# Reading an antibody interface with a Streptomyces helix-turn-helix protein

The starting design was an antibody Fv modelled against a helix-turn-helix domain-containing protein from Streptomyces, possibly one domain of a longer protein. All structures and outcomes here were computed, so each verdict reflects a predicted interface score and no measured affinity.

Target: MPTRDSLRPSGGTVCEHRWVSVDGLAEELQIPKSTIYGWKSRGLGPRWTRVGKHLRARRSDVDTWLNSLTRGAAR

Starting design: VH: QVQLVQSGAEVKKPGSSVKVSCKASGYTFALFAMSWVRQAPGQGLEYLGYILPYYDDLNYNDKFKGRVTITADKSTSTAYMELSSLRSEDTAVYYCARGEDSDDPLSLKVWGQGTMVTVSS VL: DVVMTQSPLSLPVTLGQPASISCRSSQSLVDSKGDTLLYWFQQRPGQSPRRLIYKASNRASGVPDRFSGSGSGTDFTLKISRVEAEDVGVYYCMQAIGKQPTFGQGTKLEIK

Predicted complex (target, then binder):
Amino acid sequence: MPTRDSLRPSGGTVCEHRWVSVDGLAEELQIPKSTIYGWKSRGLGPRWTRVGKHLRARRSDVDTWLNSLTRGAAR
Amino acid sequence: QVQLVQSGAEVKKPGSSVKVSCKASGYTFALFAMSWVRQAPGQGLEYLGYILPYYDDLNYNDKFKGRVTITADKSTSTAYMELSSLRSEDTAVYYCARGEDSDDPLSLKVWGQGTMVTVSS
Amino acid sequence: DVVMTQSPLSLPVTLGQPASISCRSSQSLVDSKGDTLLYWFQQRPGQSPRRLIYKASNRASGVPDRFSGSGSGTDFTLKISRVEAEDVGVYYCMQAIGKQPTFGQGTKLEIK
Repeated sequence: MPTRDSLRPSGGTVCEHRWVSVDGLAEELQIPKSTIYGWKSRGLGPRWTRVGKHLRARRSDVDTWLNSLTRGAAR
Repeated sequence: QVQLVQSGAEVKKPGSSVKVSCKASGYTFALFAMSWVRQAPGQGLEYLGYILPYYDDLNYNDKFKGRVTITADKSTSTAYMELSSLRSEDTAVYYCARGEDSDDPLSLKVWGQGTMVTVSS
Repeated sequence: DVVMTQSPLSLPVTLGQPASISCRSSQSLVDSKGDTLLYWFQQRPGQSPRRLIYKASNRASGVPDRFSGSGSGTDFTLKISRVEAEDVGVYYCMQAIGKQPTFGQGTKLEIK
């Protein structure tokens, strides 16, 4: 009956503290999970942390990485 | 949701250059290859090259030998193709097309509406 | 460069009948991972091309199941089980194994 999680839907800077799964990022970016695993093996993509048997990324780390994708010109 | 909107038709003289834009929306621009393909009137499709900004990956069809320049502006989600030293045989519709992802970058999933470039004296 | 050869170049078909388009490559389209880098596109009159099949046999999202791709190595086929009026257009195969992707000449499908 601990409902601490149910008390957080409207917190202030809540996005910086949420975890993003590989499934969640794949859905958000419209790509297969295999692409994300390929990034990780090449040292690319957002920073990942192992939580138990699962890979998770902090929302803030995903956002930092996403923001880096909108800077500069490519040739 | 994924949308590619190209710049308008152009009429050019031989020897000049043209730069076609392709504004992307509905996805994370830098993570997908943007290819350029052209089609002369009544003819088939001809591949020009691609850019994949996240990997700094750029490839050109050797047939065009430095006449084609492909660039991207990540801040505006816009890809560009410039063709220099235009000849009458460069008259064509020019398409941008987005690839599937880095593992299948040339699987041209989404196409722009095309830009007619007419080269005439 | 990898040469892609389509046949036939013109394909008149009766509505409701099957259609088959052949595409042959000058070299194998199988990459080091075992994927076959062969793609099919449809271009309806006055429209941009549309992807139908990727990696030889996978139907793209939103493509009706009457379209199928098959083949391996250098010999490939696009089939339409029952041709409908909206299938009129030009069909292209494309290879992505070489440094320079290339297309077949196109097959113009018409209703007779």

Binder residues carry H: for the heavy chain or L: for the light chain, and target residues have no prefix. Numbering runs sequentially along each chain.

The Fv sat on the target through its heavy chain. H:Leu31 in CDR-H1 and H:Tyr54 and H:Tyr55 in CDR-H2 gathered around Trp39 and its largely hydrophobic neighbours. H:Phe32 lay against Ile31, and H:Asp101 in CDR-H3 met Pro32. Framework residues H:Ala72, H:Lys74 and H:Ser75 made backbone hydrogen bonds with the target's C-terminal stretch.

Each variant was compared with the parent sequence, the best design up to that point, and only an improvement replaced it.

## 1. H:Y55G + H:L58I

The pair H:Y55G + H:L58I was expected to reduce affinity and was dropped. H:Tyr55 had hydrogen-bonded to Trp39 and rested against Trp39, Arg42 and Leu44, whereas glycine held no lasting contact. H:Ile58 engaged Arg75, but contacts with Gly72 and Ala74 were lost elsewhere. The missing ring was a plausible cause, although the mutations were not separated.

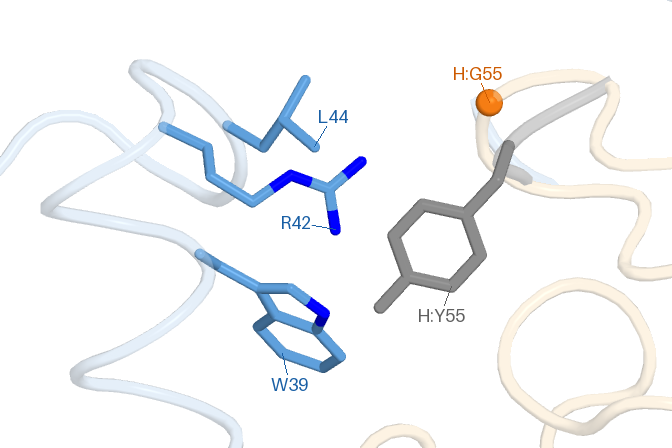
H:Y55G beside Trp39, Arg42 and Leu44, with the old side chain in gray, the new in orange and target residues in blue. Only one of the repeated predictions is pictured each time, with dashes for its possible hydrogen bonds; a bond that most other predictions lack is treated as absent in the text.

## 2. H:L58W

H:L58W was expected to enhance affinity and entered the parent sequence. Leucine at this CDR-H2 position had only grazed Arg75. Tryptophan settled against it, and framework residue H:Tyr60 gained a hydrogen bond to the same arginine. A broad aromatic ring is a good partner for arginine's flat, charged end, which may explain the gain.

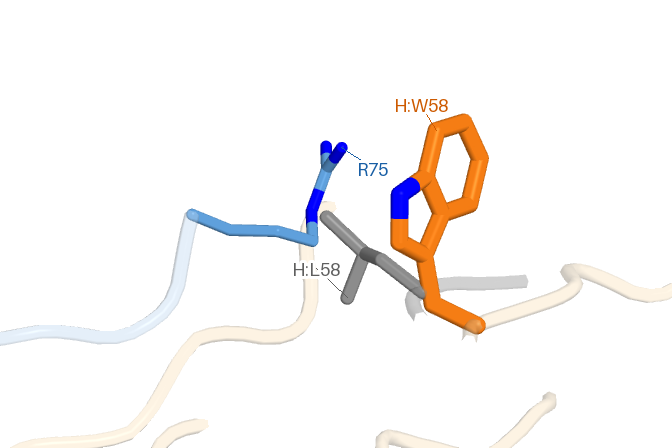
H:L58W beside Arg75.

## 3. H:L31F

With H:L31F, the design was expected to be a far weaker binder, and leucine stayed. H:Leu31 had nestled among Leu29, Trp39, Trp65 and Leu69, but the variant could not be placed reliably on the target. Phenylalanine is also hydrophobic, so the difficulty probably lay in size or shape.

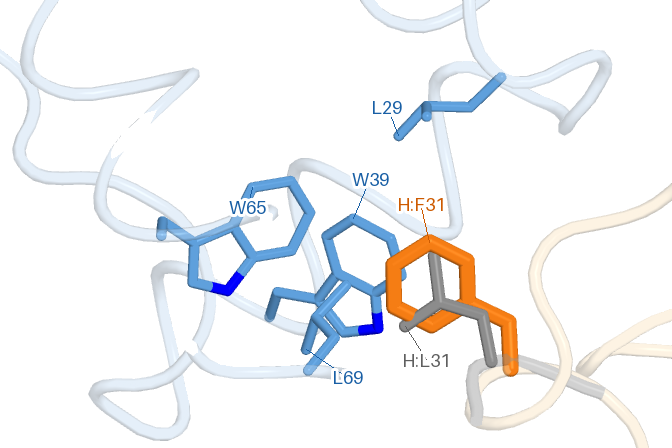
H:L31F with Leu29, Trp39, Trp65 and Leu69.

## 4. L:G98Q

The CDR-L3 mutation L:G98Q was superior by the score and was carried forward. Neither glycine nor glutamine touched the target consistently, so the contacts did not explain the result.

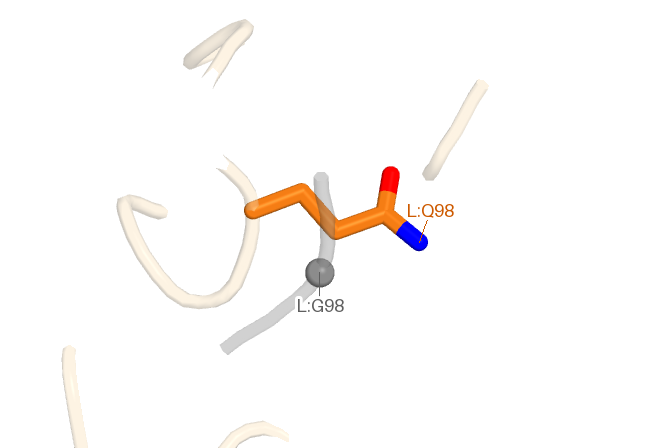
L:G98Q, with no target residue near enough to draw.

## 5. H:Y54R

H:Y54R was expected to reduce affinity sharply and was discarded. The tyrosine had lain against Trp39, Leu44, Trp65 and Leu69, hydrogen-bonding to Trp65 and the Gly45 backbone. With arginine, no dependable binding arrangement emerged. A flexible, charged side chain was presumably a poor match for this nonpolar surface.

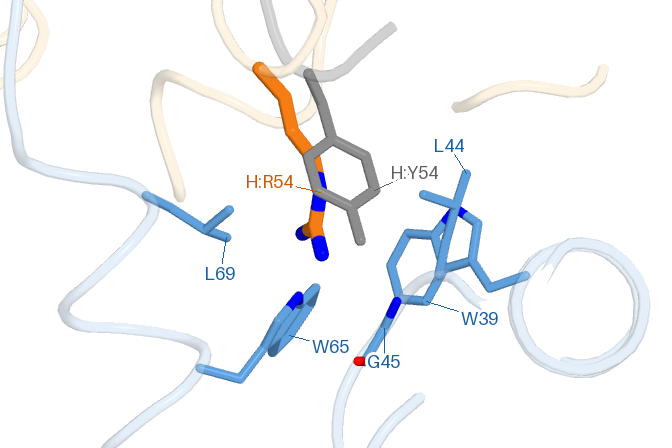
H:Y54R laid onto the earlier design's pose, with Trp39, Leu44, Gly45, Trp65 and Leu69.

## 6. H:L31S + H:Y54V

Together, H:L31S + H:Y54V were expected to hurt badly, and neither was kept. Both original residues had contacted Trp39, Trp65 and Leu69, and without them the Fv's placement was uncertain. Polar serine and short valine probably left too little hydrophobic surface to cover that patch, though their shares of the loss were unknown.

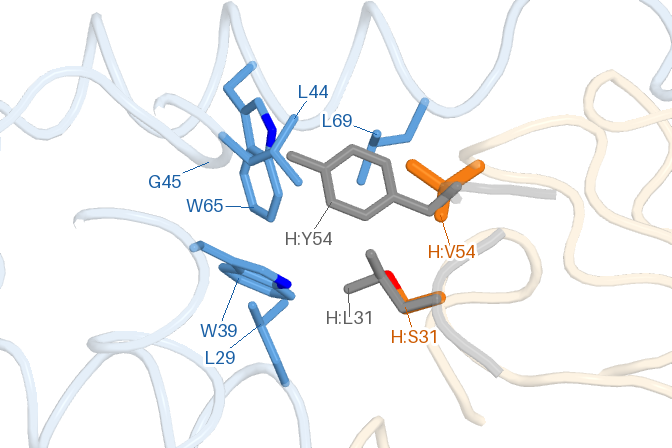
H:L31S + H:Y54V laid onto the earlier design's pose, with Leu29, Trp39, Leu44, Trp65 and Leu69.

## 7. H:L31F

Tried again on a parent sequence now carrying L:G98Q, H:L31F remained far inferior by the score and was rejected. Leucine's seat among Leu29, Trp39, Trp65 and Leu69 again gave way to an unreliable model, consistent with a poor fit for the larger ring.

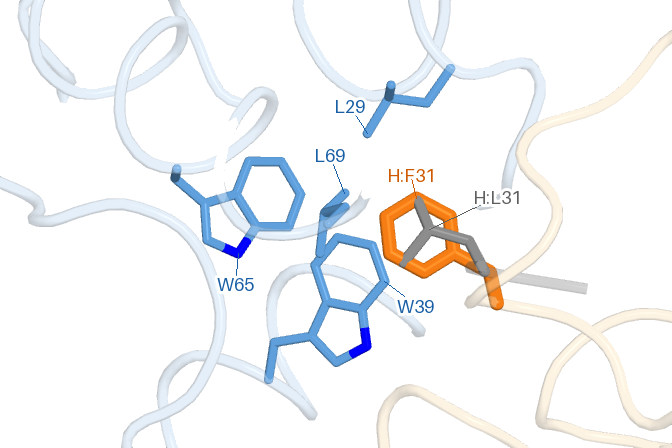
H:L31F among Leu29, Trp39, Trp65 and Leu69.

## 8. H:Y55D + H:D101S

The variant H:Y55D + H:D101S was expected to be a weaker binder and was set aside. H:Asp55 formed a salt bridge with Arg42 but gave up the tyrosine's contacts with Trp39 and Leu44. H:Ser101 traded Pro32 for contact with Ile31 and a hydrogen bond to Thr35. The new polar interactions apparently did not repay what was lost, but neither mutation could be blamed alone.

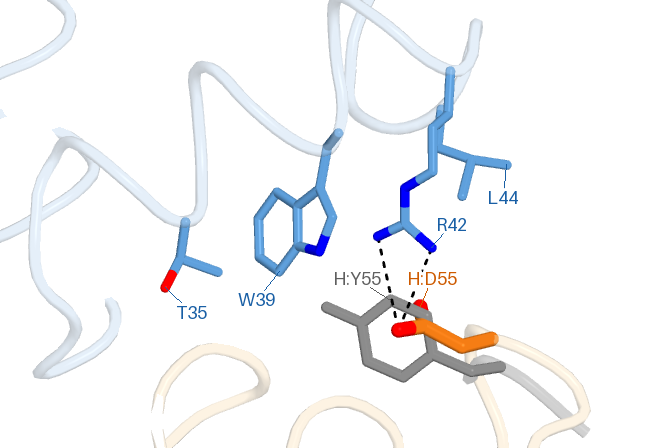
H:Y55D with Thr35, Trp39, Arg42 and Leu44.

## 9. H:S102L

In CDR-H3, H:S102L was expected to hurt, so the parent sequence stood. Serine had hydrogen-bonded to Thr35, while leucine leaned on Thr35 and Trp39 without that bond. Leucine's bulk or flexibility may have made the exchange unprofitable beside this target helix.

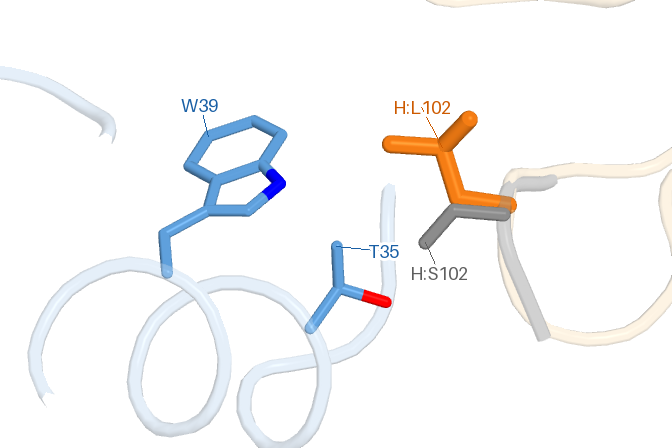
H:S102L beside Thr35 and Trp39.

## 10. H:Y55W

H:Y55W was expected to reduce affinity greatly and was not retained. Tryptophan still reached Trp39 and Leu44, but lost the hydrogen bond to Trp39 and the contact with Arg42. Among other shifts, H:Tyr54 came away from Trp39 and H:Ile51 from Arg75, although H:Ala30 gained Leu69 and H:Ser102 bonded to Trp39. The larger ring seemed to unsettle its neighbours while lacking tyrosine's hydroxyl.

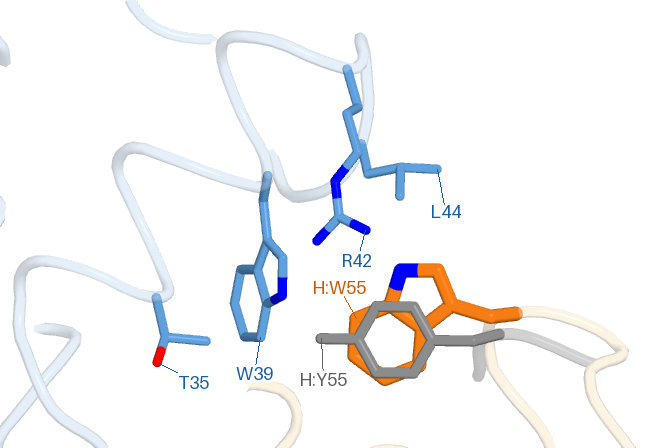
H:Y55W with Thr35, Trp39, Arg42 and Leu44.

## 11. H:L31V

A much weaker binder was expected from H:L31V, and it was dropped. Valine kept Trp39 but no longer reached Leu29, Trp65 or Leu69. New contacts from H:Thr28 to Leu29 and H:Asp103 to Pro32 did not compensate. Taken with phenylalanine, this suggested a site closely matched to leucine's length and branching.

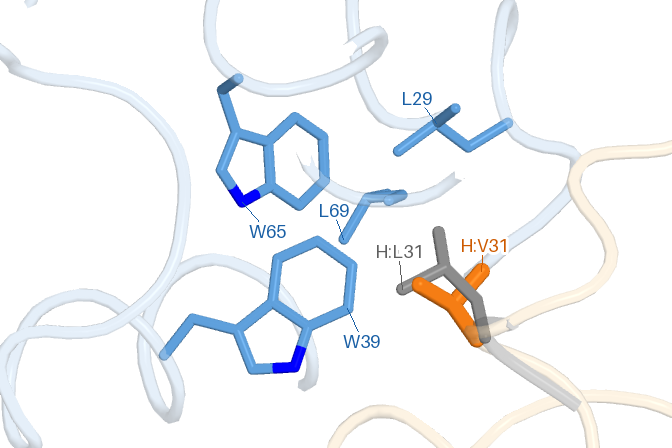
H:L31V with Leu29, Trp39, Trp65 and Leu69.

## 12. H:Y27L

H:Y27L was far inferior by the score and was discarded. This CDR-H1 tyrosine had only brushed Gln30, and leucine made no persistent contact. However, H:Gly26 lost its backbone hydrogen bond to Gln30 and H:Leu31 lost Leu29, even as H:Asp101 gained Ile31. The tyrosine probably supported the loop's shape, showing how a residue can matter by positioning others.

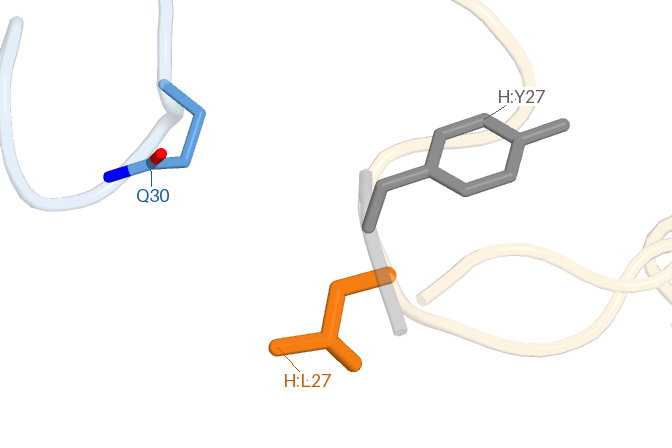
H:Y27L near Gln30.

## 13. H:Y54F + H:W58I

Combining H:Y54F + H:W58I was expected to reduce affinity, and the parent sequence was unchanged. H:Phe54 preserved the ring's hydrophobic contacts but lost the hydrogen bonds to Gly45 and Trp65. H:Ile58 still met Arg75, yet that arginine lost its contact with H:Ile51 and its bond to H:Tyr60. H:Tyr55 also left Leu44, while H:Phe32 gained Gln30. This variant alone could not assign the cost to either mutation.

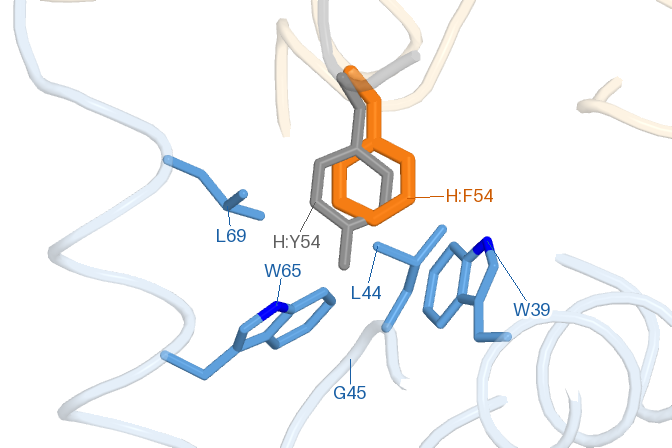
H:Y54F with Trp39, Leu44, Gly45, Trp65 and Leu69.

## 14. H:Y54F

On its own, H:Y54F was expected to leave affinity about the same, and tyrosine was retained. Phenylalanine covered Trp39, Leu44, Trp65 and Leu69 without the hydrogen bonds, implying that the ring mattered more than the hydroxyl. The preceding loss therefore pointed toward H:W58I, alone or in combination.

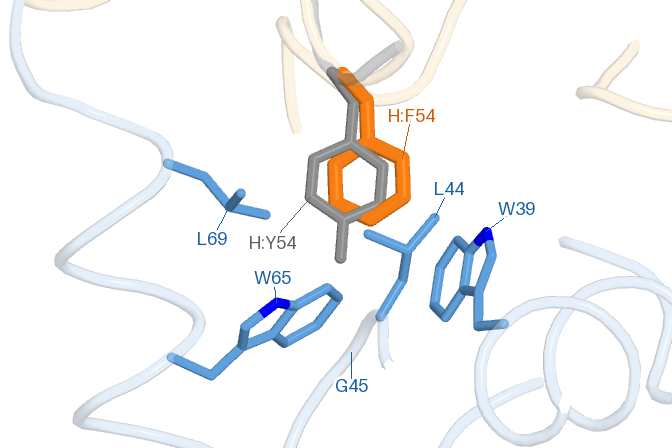
H:Y54F among Trp39, Leu44, Gly45, Trp65 and Leu69.

## 15. H:T28V + H:S102P

The pair H:T28V + H:S102P was expected to help, and both joined the parent sequence. In CDR-H1, threonine had skimmed Leu29 and Leu69, whereas valine rested on Leu66. H:Pro102 replaced serine's hydrogen bond with contacts across Ile31, Thr35 and Trp39, and H:Asp103 lost its bond to Ser34. Compact, rigid proline may have suited this surface better than leucine had, but the gain could have come from either mutation.

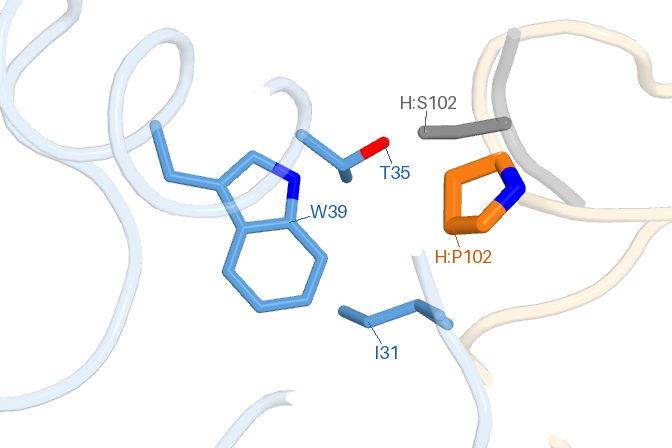
H:S102P beside Ile31, Thr35 and Trp39.

## 16. H:V28I + H:Y54L

The variant H:V28I + H:Y54L was inferior by the score and was not kept. H:Ile28 touched Leu69 in place of Leu66. H:Leu54 held only Trp39, losing Leu44, Trp65, Leu69 and the hydrogen bonds. That fitted a need for a broad ring at H:54, although H:V28I may also have contributed.

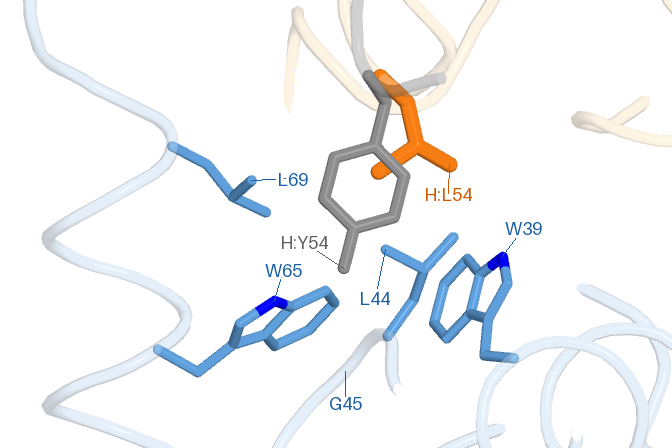
H:Y54L with Trp39, Leu44, Gly45, Trp65 and Leu69.

## 17. H:D103L

H:D103L was expected to give a weaker binder and was rejected. The CDR-H3 aspartate had touched Thr35 and hydrogen-bonded to it. Leucine spread across Pro32, Ser34 and Thr35 but could not make that bond. Wider nonpolar contact seemed a poor substitute for a carboxylate beside these hydroxyl-bearing residues.

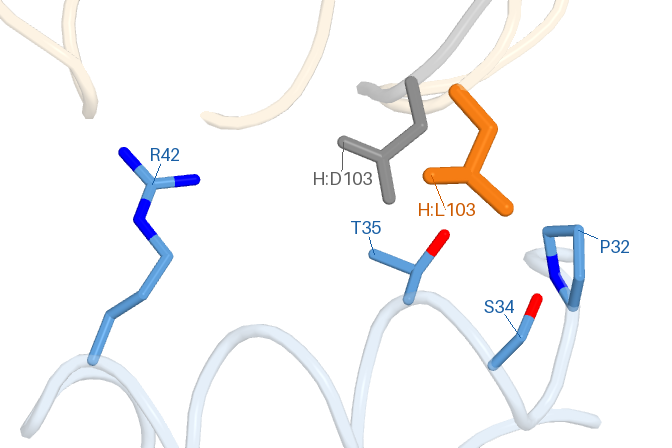
H:D103L with Pro32, Ser34, Thr35 and Arg42.

## 18. H:F32W + H:D103N

Together, H:F32W + H:D103N were expected to hurt, and neither was adopted. Tryptophan kept the contact with Ile31, and asparagine kept the contact and hydrogen bond with Thr35. The losses appeared nearby, where H:Gly26 no longer bonded to Gln30 and H:Leu31 left Leu29. The bigger ring may have displaced CDR-H1, but removing the charge at H:103 could also have mattered.

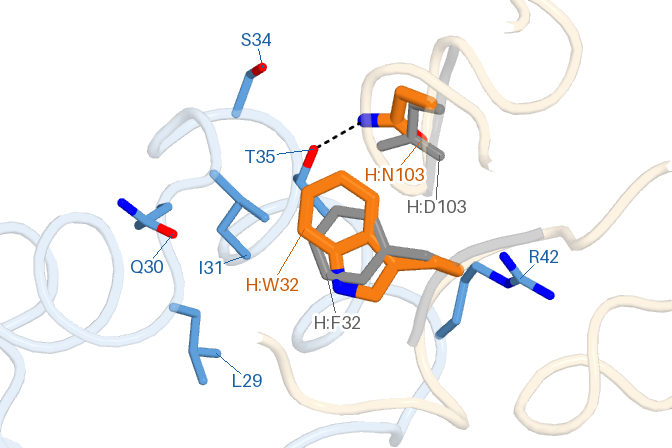
H:F32W + H:D103N with Leu29, Gln30, Ile31, Ser34, Thr35 and Arg42.

## The resulting design

The best design carried H:T28V + H:L58W + H:S102P + L:G98Q. It was expected to be a far stronger binder than the starting design, and its interface was predicted with confidence.

Final design: VH: QVQLVQSGAEVKKPGSSVKVSCKASGYVFALFAMSWVRQAPGQGLEYLGYILPYYDDWNYNDKFKGRVTITADKSTSTAYMELSSLRSEDTAVYYCARGEDPDDPLSLKVWGQGTMVTVSS VL: DVVMTQSPLSLPVTLGQPASISCRSSQSLVDSKGDTLLYWFQQRPGQSPRRLIYKASNRASGVPDRFSGSGSGTDFTLKISRVEAEDVGVYYCMQAIQKQPTFGQGTKLEIK

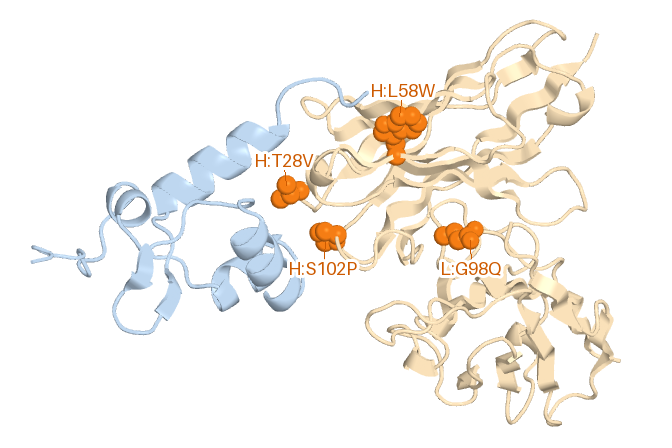
The whole final complex, with the target in pale blue, the binder in pale orange and side chains that differ from the start as orange spheres.

## What this target wants from a binder

The predictions favored a close fit to the hydrophobic patch around Trp39, Trp65 and Leu69. That meant leucine at H:31, a tyrosine or phenylalanine ring at H:54, and tyrosine at H:55, where it both covered Trp39 and hydrogen-bonded to it. Tyrosine was also favored at H:27, probably as support for CDR-H1.

Around this centre, the models preferred tryptophan at H:58 against Arg75, aspartate at H:103 beside Thr35, and the pairing of H:Val28 with H:Pro102. Framework backbone bonds held the target's tail in both the starting and final designs. L:Gln98 was favored for reasons the contacts did not reveal.

The predictions argued against resizing H:Leu31, putting charged or aliphatic residues at H:54, replacing H:Tyr55, or introducing leucine at H:102 or H:103. An added contact or salt bridge did not ensure better predicted binding, particularly when existing interactions were lost in exchange.